# Side-chain swaps in a minibinder against a thioesterase domain-containing protein

The target is a thioesterase domain-containing protein from unclassified Betaproteobacteria.

Target sequence: MTRSTAQEGVEFARDYHKKVKFAAHLGIEQIVLEPGVARMACALQPHMTNSWGIAHGGVIMTLLDVTLCMAARTLHPHSAGIMTIELSTAFIDGGKGTLQSEARVLRDGRSLIFVEGEVRNEDGTLVAKAQGTVRARQAKASE

Starting binder: HRLDGFSRRERRVARIMLERRIATLERLARAYEEEGDDGNEDAVADIREYIETIERTLRRYFGN

Backbone model:
Amino acid sequence: MTRSTAQEGVEFARDYHKKVKFAAHLGIEQIVLEPGVARMACALQPHMTNSWGIAHGGVIMTLLDVTLCMAARTLHPHSAGIMTIELSTAFIDGGKGTLQSEARVLRDGRSLIFVEGEVRNEDGTLVAKAQGTVRARQAKASE
Amino acid sequence: HRLDGFSRRERRVARIMLERRIATLERLARAYEEEGDDGNEDAVADIREYIETIERTLRRYFGN
């Protein structure tokens, strides 16, 4: 992926999270998109946390899933979408305030795409780490 | 895989996740193989090649 396709993929993925209604509902924002890499953020709201302001695991998993798929999307500009096959998450510390996620494609296979990501608090504390397998859905016939 | 600069705790979590990742991927590959669908050959190959990458990472950062 060393051609204009990589630049095309980043442009293709730009702002896609705004079209994912659940991500938009959670206020997930794009910070960085690069070929095979995505960084996103989520400012926690009261409905996303327990009474101590600690994020529910589901919010963290959603942020990771969105971020992992965005990273893959940057490498697949003509796909119909990115489908998660499996996602494993380890929760390490409580998420507070504004969560920051980063994901990267580790291997872009013939059929499957292997991705990893993490979520940190603003202070750098590792909140969660995830590994996933995703697939680019077949797009229309190539040009 | 990005393990440089990790704290001791972060390295322990990463190792556990990578080891469990191999087991998960082996099960996924076996499930694809057991389906018998010719379309699964690329998925199985992708999984097996990725497992090798994980094994190299484990050797690099944690020894055998």

Every structure and binding outcome here comes from prediction, and none has been measured.

## The middle of helix 1

What's the verdict on swapping A14Y, M17F and E49D into the binder?

Result: Unfavourable, with weaker predicted binding, so the starting design remains the parent, the best design so far. Tyr14 gains hydrogen bonds to the target's Glu116 and Gln131. Phe17 shifts from target Lys129 toward Ser88 and Thr89, and the shorter Asp49 loses the salt bridges to target Arg107 and Arg110. No swap can be blamed individually.

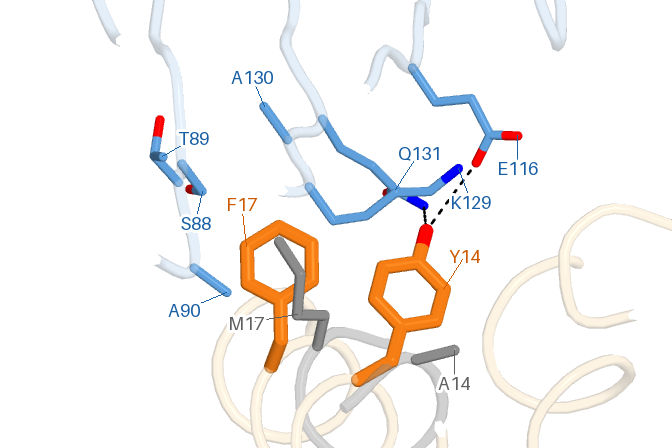
M17F and A14Y near target Ala90, Glu116, Lys129 and Gln131, with old side chains gray, new ones orange and target residues blue. Only one of the repeated predictions is pictured each time, with dashes for its possible hydrogen bonds; the text counts only contacts that most of the models share.

How do M17F, T24V and G39D affect complex formation?

Result: They are predicted to leave it about the same, and the parent stays. Of Met17's contacts with target Ala90, Lys129, Ala130 and Gln131, Phe17 keeps only the last. Val24 settles against target Glu86, which may compensate, while position 39 makes no lasting contact either way.

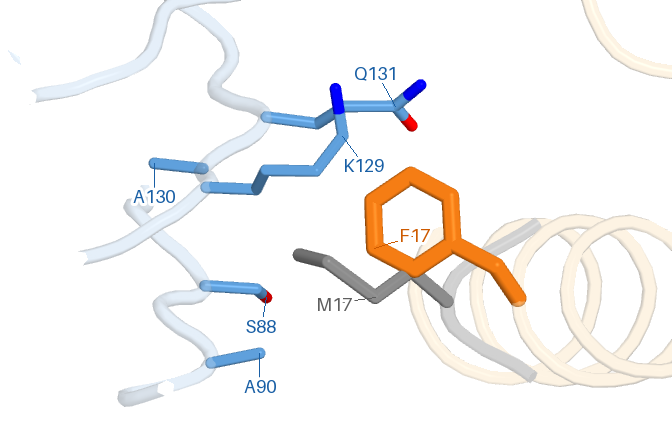
M17F beside target Ala90, Lys129, Ala130 and Gln131.

Would R21L, E49D and Y50W be worth keeping?

Result: No, predicted binding declines. Arg21 forms a salt bridge with target Glu86 and hydrogen-bonds to Thr133 and the Gly132 backbone. Leucine's nonpolar side chain can do none of this, a likely cost. Asp49 again gives up its salt bridges, while Trp50 keeps the tyrosine's partners.

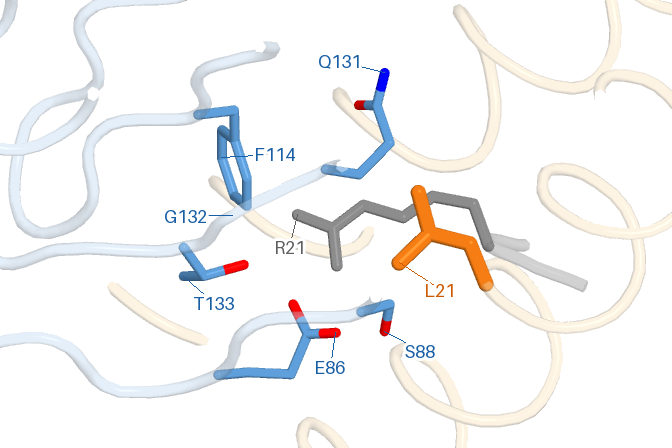
R21L beside target Glu86, Gln131, Gly132 and Thr133.

## Helix 2 and the target's arginine-bearing loop

What's the verdict on D42A, I47N and Y50W?

Result: Unfavourable, as modelled binding weakens. Ala42 loses the salt bridge to target Arg110, and Asn47 only grazes target Leu112 and Phe114, where isoleucine was packed. A polar amide probably suits that greasy patch poorly. Trp50 still lies against target Leu106, Arg107 and Phe114.

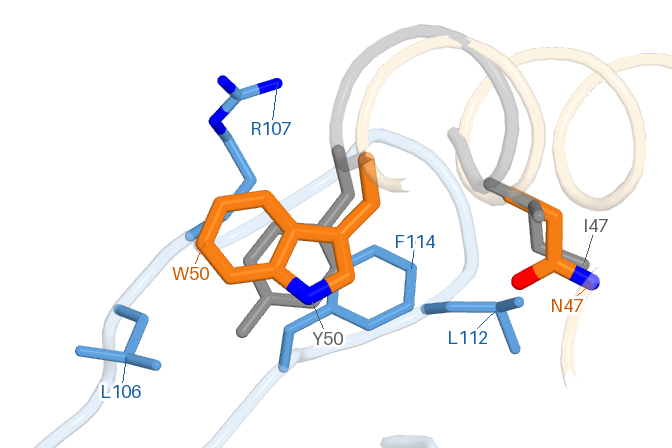
Y50W and I47N with target Leu106, Arg107, Leu112 and Phe114.

What do L25I, A45E and E49R do to complex formation?

Result: It is predicted to be largely unaffected, so the parent stands. Positions 25 and 45 have little contact before or after. Arg49 gives up the glutamate's salt bridges to target Arg107 and Arg110, suggesting that these charge pairs contribute little.

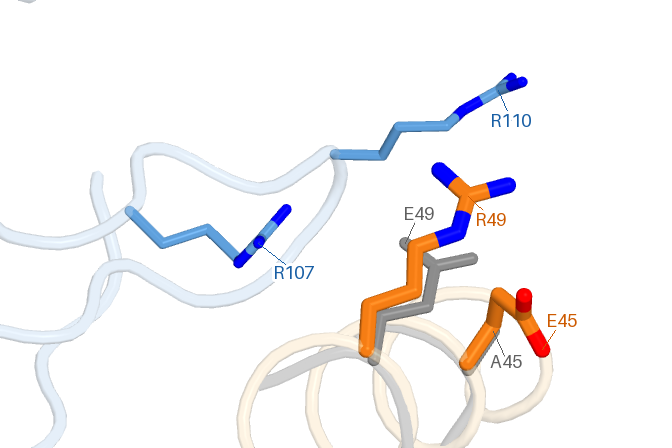
E49R and A45E facing target Arg107 and Arg110.

## The ends of helix 1 and the N-terminal loop

If R9H, A14L and L28V were adopted, would they earn their place?

Result: No, computed binding drops. His9 loses the arginine's salt bridge to target Asp93 and its hydrogen bond to the Ile92 backbone. The smaller Val28 only brushes target Ile85, where leucine rested. Leu14 gains contact with target Lys129, apparently too little to offset the shorter reach at both ends.

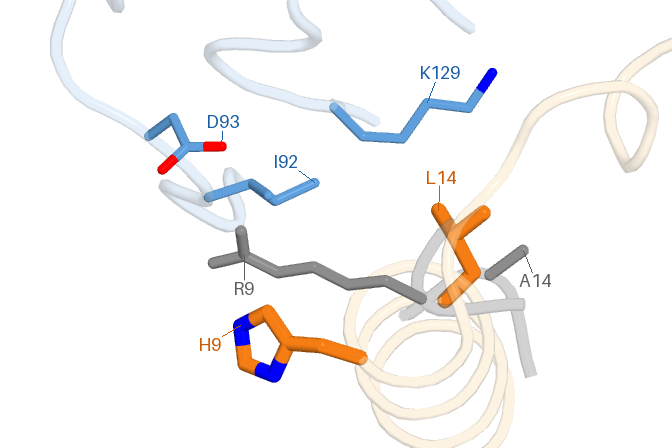
R9H and A14L near target Ile92, Asp93 and Lys129.

What's the verdict on F6L, A14Y and V44I?

Result: Favourable. Predicted binding improves, and this variant becomes the parent. Where Ala14 had no stable contact, Tyr14 lies against target Glu116 and Lys129 and hydrogen-bonds to the glutamate. Position 6 remains marginal and position 44 stays off the interface. Tyrosine is thus the likeliest contributor, although it also appeared in the weaker first variant.

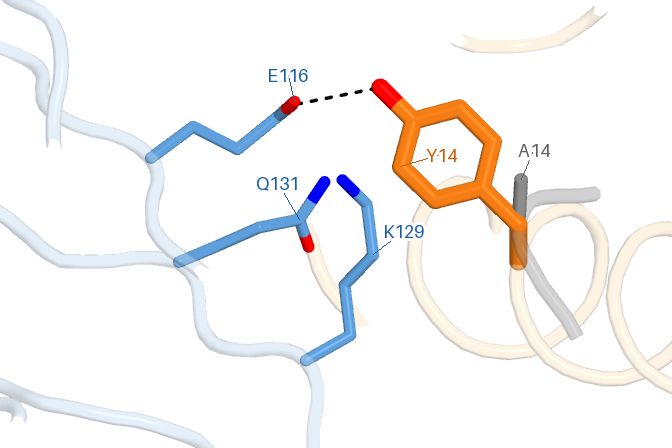
A14Y beside target Glu116, Lys129 and Gln131.

How does complex formation respond to R2F, L28M and T53D?

Result: It is predicted to be favoured, and all three swaps join the parent. Arg2 paired with target Glu102, Glu116 and Glu118 but sat near the positive Arg104 and Lys129. Phe2 rests on target Glu118 and Lys129 without that charge conflict. Met28 moves from target Ile85 to Glu86 and Thr133, and Asp53 turns a hydrogen bond with target Arg107 into a salt bridge. Any of these could contribute.

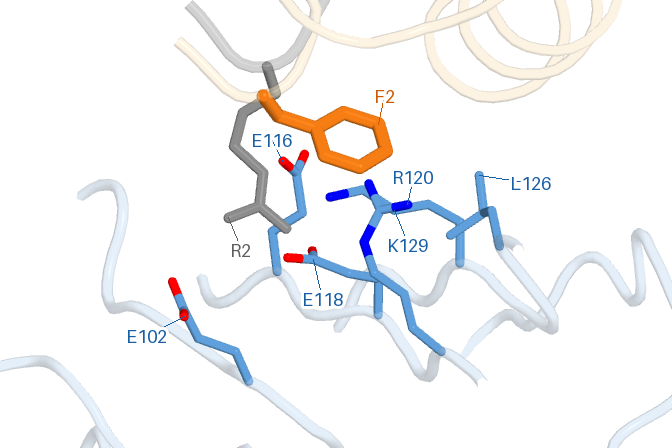
R2F among target Glu102, Glu116, Glu118 and Lys129.

## The central strands and the loop beside them

Are F2R, M17L and Y50I worth adopting?

Result: No, binding is expected to decline. Arg2 bridges to target Glu116 but again approaches Arg104. Leu17 loses target Ala130 and Gln131, while Ile50 keeps target Phe114 but loses Leu106 and Arg107. Thinner packing on both helices is a plausible cause.

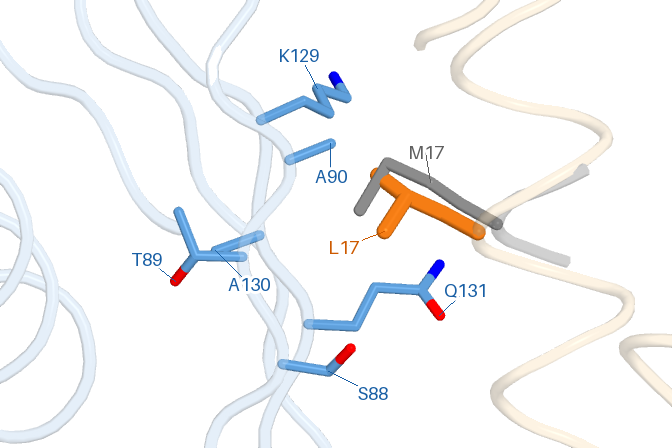
M17L with target Ala90, Lys129, Ala130 and Gln131.

What's the verdict on F2R, M17F and Y32F?

Result: Strongly unfavourable, with much weaker predicted binding. Arg2 hardly engages the target, and position 32 stays peripheral. Phe17 shifts toward target Ser88 and Thr89, while the binder's Val13, Tyr14 and Arg21 lose packing against target Ile92, Glu116 and Gly132, respectively. Together, the swaps may disturb how helix 1 sits.

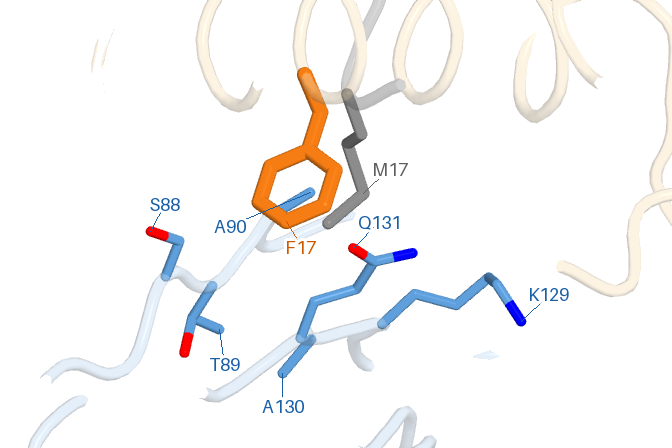
M17F beside target Ser88, Thr89, Ala90 and Gln131.

What happens to complex formation with L18F, R21A and D46E?

Result: It is predicted to be strongly disfavoured. Ala21 touches target Gln131 but loses all the arginine's polar links, the most likely cause. Glu46 preserves the aspartate's hydrogen bonds to the target backbone at Arg110, Ser111 and Leu112, and Phe18 gains packing against target Gln131.

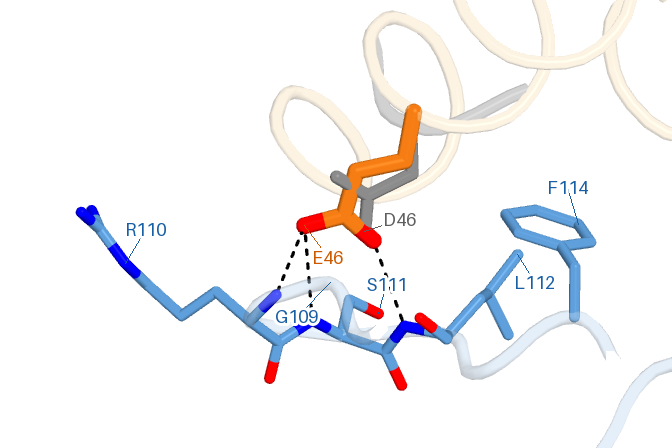
D46E at the target loop from Gly109 to Leu112, with Phe114 alongside.

Would R21N, M28L and D46Q be worth carrying forward?

Result: No, predicted binding falls sharply. The binder cannot be placed reliably, so its new contacts are unknown. Asn21 is shorter than arginine and uncharged, and Gln46 removes a carboxylate suited to accepting backbone hydrogen bonds, so both helices may lose an anchor. Leu28 replaces the methionine that met target Glu86 and Thr133.

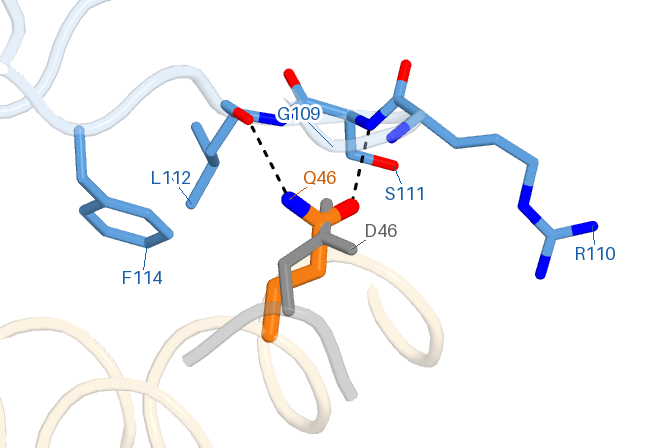
D46Q with target Gly109, Arg110, Ser111, Leu112 and Phe114.

What's the verdict on F2R, M17F and R21Q?

Result: Unfavourable, with weaker computed binding. Gln21 hydrogen-bonds to target Ser88, probably a poor exchange for the links to Glu86, Gly132 and Thr133. Phe17 again leaves target Lys129, and Arg2 trades aromatic packing for salt bridges near the like-charged target Arg104.

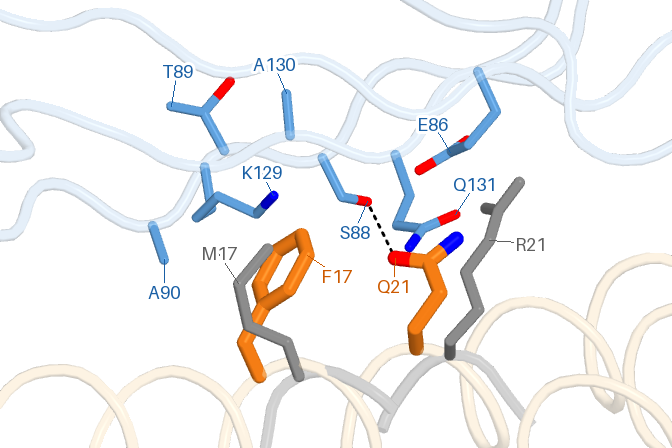
M17F and R21Q near target Glu86, Ser88, Ala90 and Gln131.

How do F2R, A45G and Y50V affect complex formation?

Result: It is predicted to be disfavoured. Arg2 finds no lasting partner to replace target Glu118 and Lys129, and the smaller Val50 loses target Leu106. Position 45 is off the interface, though glycine could make helix 2 less stable.

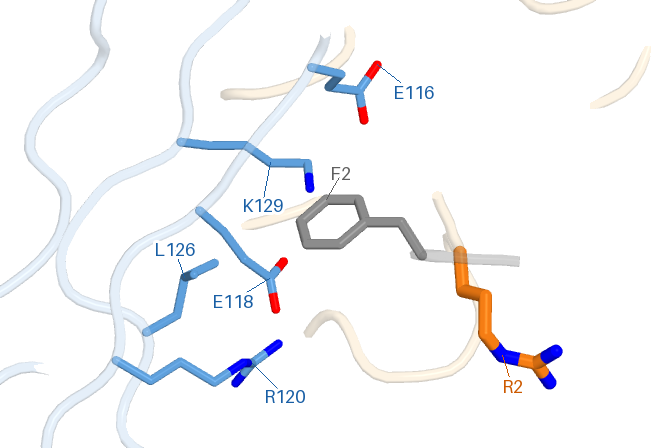
F2R near target Glu116, Glu118 and Lys129.

Should F2R, R21E and M28L be kept?

Result: No, modelled binding declines. Glu21 puts a negative charge beside target Glu86, probably turning attraction into repulsion despite a new hydrogen bond to Ser88. Leu28 returns to target Ile85, and Arg2 pairs with target Glu116 in place of the phenylalanine's contacts.

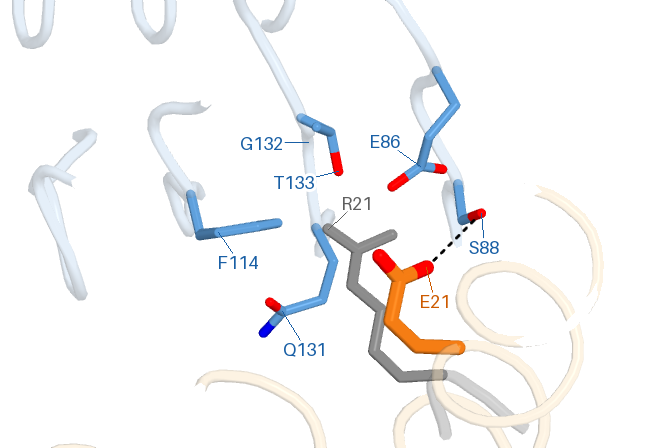
R21E beside target Glu86, Ser88, Gln131 and Thr133.

## The packing surfaces of both helices

What's the verdict on M17L, M28L and Y50L?

Result: Very unfavourable, with far weaker predicted binding. Leu17 loses target Ala130 and Gln131, Leu28 moves to target Ile85, and Leu50 retains only target Phe114. The binder's unchanged Arg21 also loses its salt bridge. All three replacements are hydrophobic, which suggests that shape and reach matter too.

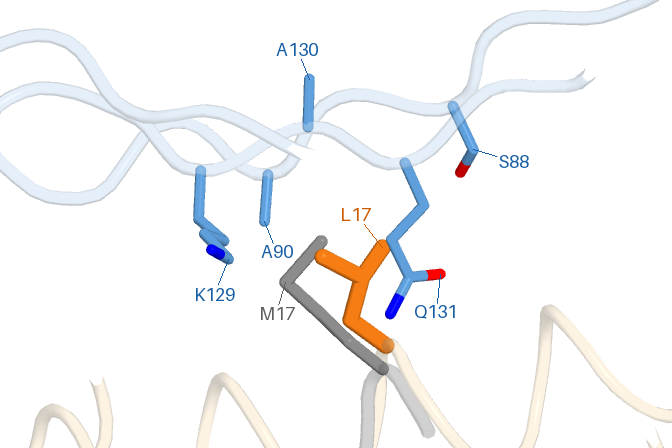
M17L near target Ala90, Lys129, Ala130 and Gln131.

What do E41A, E49D and Y50L mean for complex formation?

Result: It is predicted to be less favourable. Leu50 loses target Leu106, Asp49 loses the salt bridge to target Arg107, and position 41 remains out of contact. On the other helix, binder Arg21 loses its links to target Glu86 and Thr133, a change the local contacts don't explain.

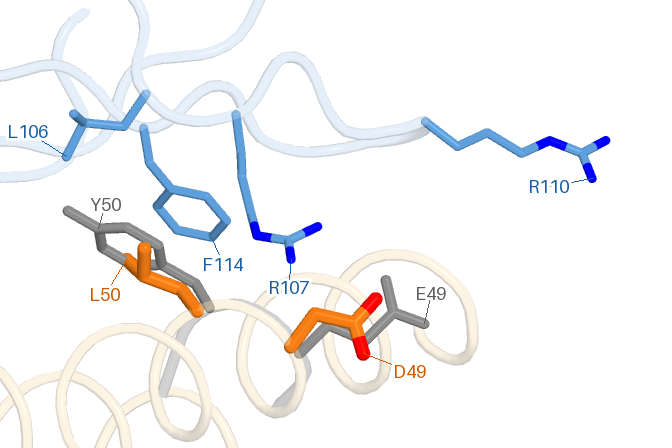
Y50L and E49D with target Leu106, Arg107, Arg110 and Phe114.

Would M17F, R21E and Y50Q be worth adopting?

Result: No, expected binding drops steeply. Glu21 again faces the like-charged target Glu86, and Gln50 loses target Leu106 and Arg107. Phe17 keeps the methionine's partners and adds target Ser88 and Thr89, but that broader contact apparently cannot cover the losses.

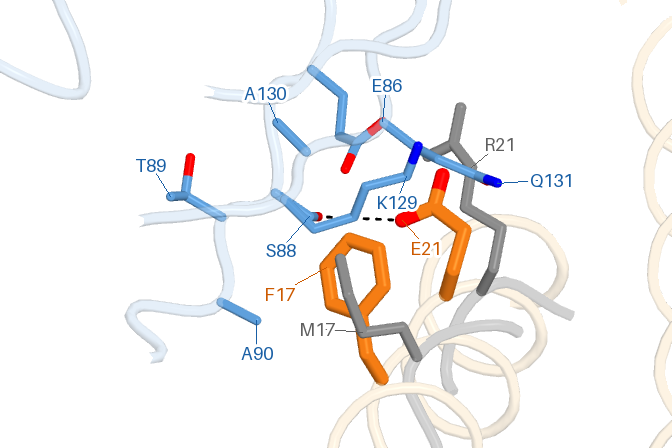
M17F and R21E beside target Glu86, Ser88, Lys129 and Gln131.

What's the verdict on F2W, A43Y and D53Y?

Result: Strongly unfavourable, with much weaker modelled binding. Trp2 spreads over target Arg104, Glu116 and Lys129, and Tyr43 adds a hydrogen bond to target Arg135. Tyr53 exchanges the salt bridge with target Arg107 for contact with Leu106, and binder Ile47 comes off target Phe114. Lost charge pairing or crowding may contribute, but the contacts don't account for so large a drop.

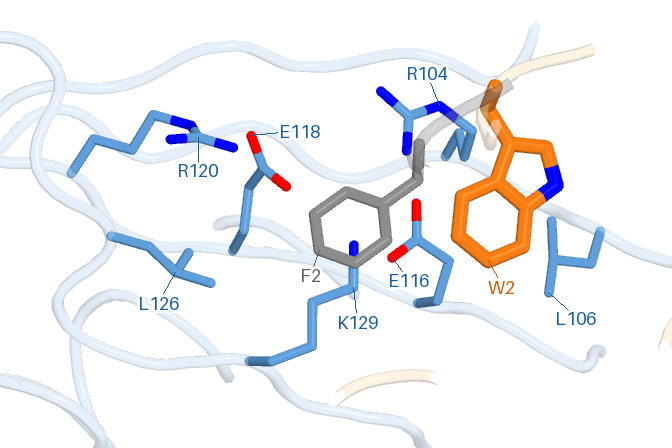
F2W among target Arg104, Glu116, Glu118 and Lys129.

## The whole interface

The best design carries R2F, F6L, A14Y, L28M, V44I and T53D. It is predicted to bind far better than the start, and its interface is modelled with confidence.

Final binder: HFLDGLSRRERRVYRIMLERRIATLERMARAYEEEGDDGNEDAIADIREYIEDIERTLRRYFGN

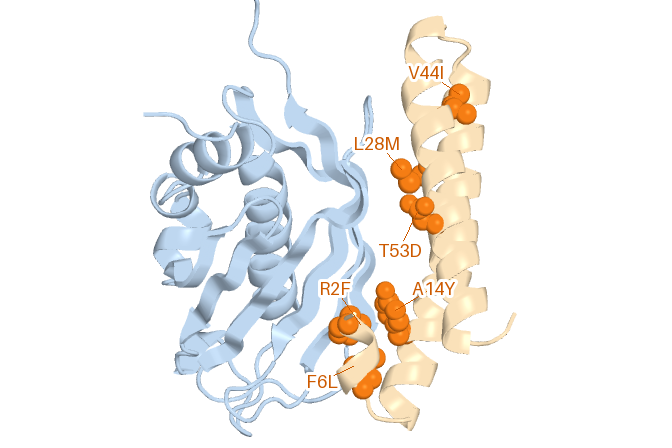
The whole final complex, with the target pale blue, the binder pale orange and side chains that differ from the start as orange spheres.

## What this target wants from a binder

The swaps came in groups, so preferences at single positions are inferences. On helix 1, the predictions most clearly favour Arg21, whose long, charged side chain links target Glu86, Gly132 and Thr133. Every variant replacing it fares worse. Around it, they favour a flexible Met17 across the target's strands, a hydrogen-bonding Tyr14 at target Glu116, and probably Met28. Arg9 pairs with target Asp93, Val13 covers target Ile92, and Phe2 appears to suit the mixed charges near target Lys129 better than arginine does.

On helix 2, the predictions favour Asp46 against the backbone of the target's Arg110 loop, hydrophobic Ile47 and aromatic Tyr50 around target Phe114, and the acidic Asp42 and Asp53 facing target Arg110 and Arg107. The charge at binder position 49 seems less important.

The changes to avoid, by these predictions, are a shorter or acidic residue at binder position 21, leucine at 17, a polar residue at 47, a nonaromatic one at 50, and added bulk at 2, 43 and 53 together. Phenylalanine at 17 and tryptophan at 50 never appear in an improved variant, even when they keep or extend the parent's contacts.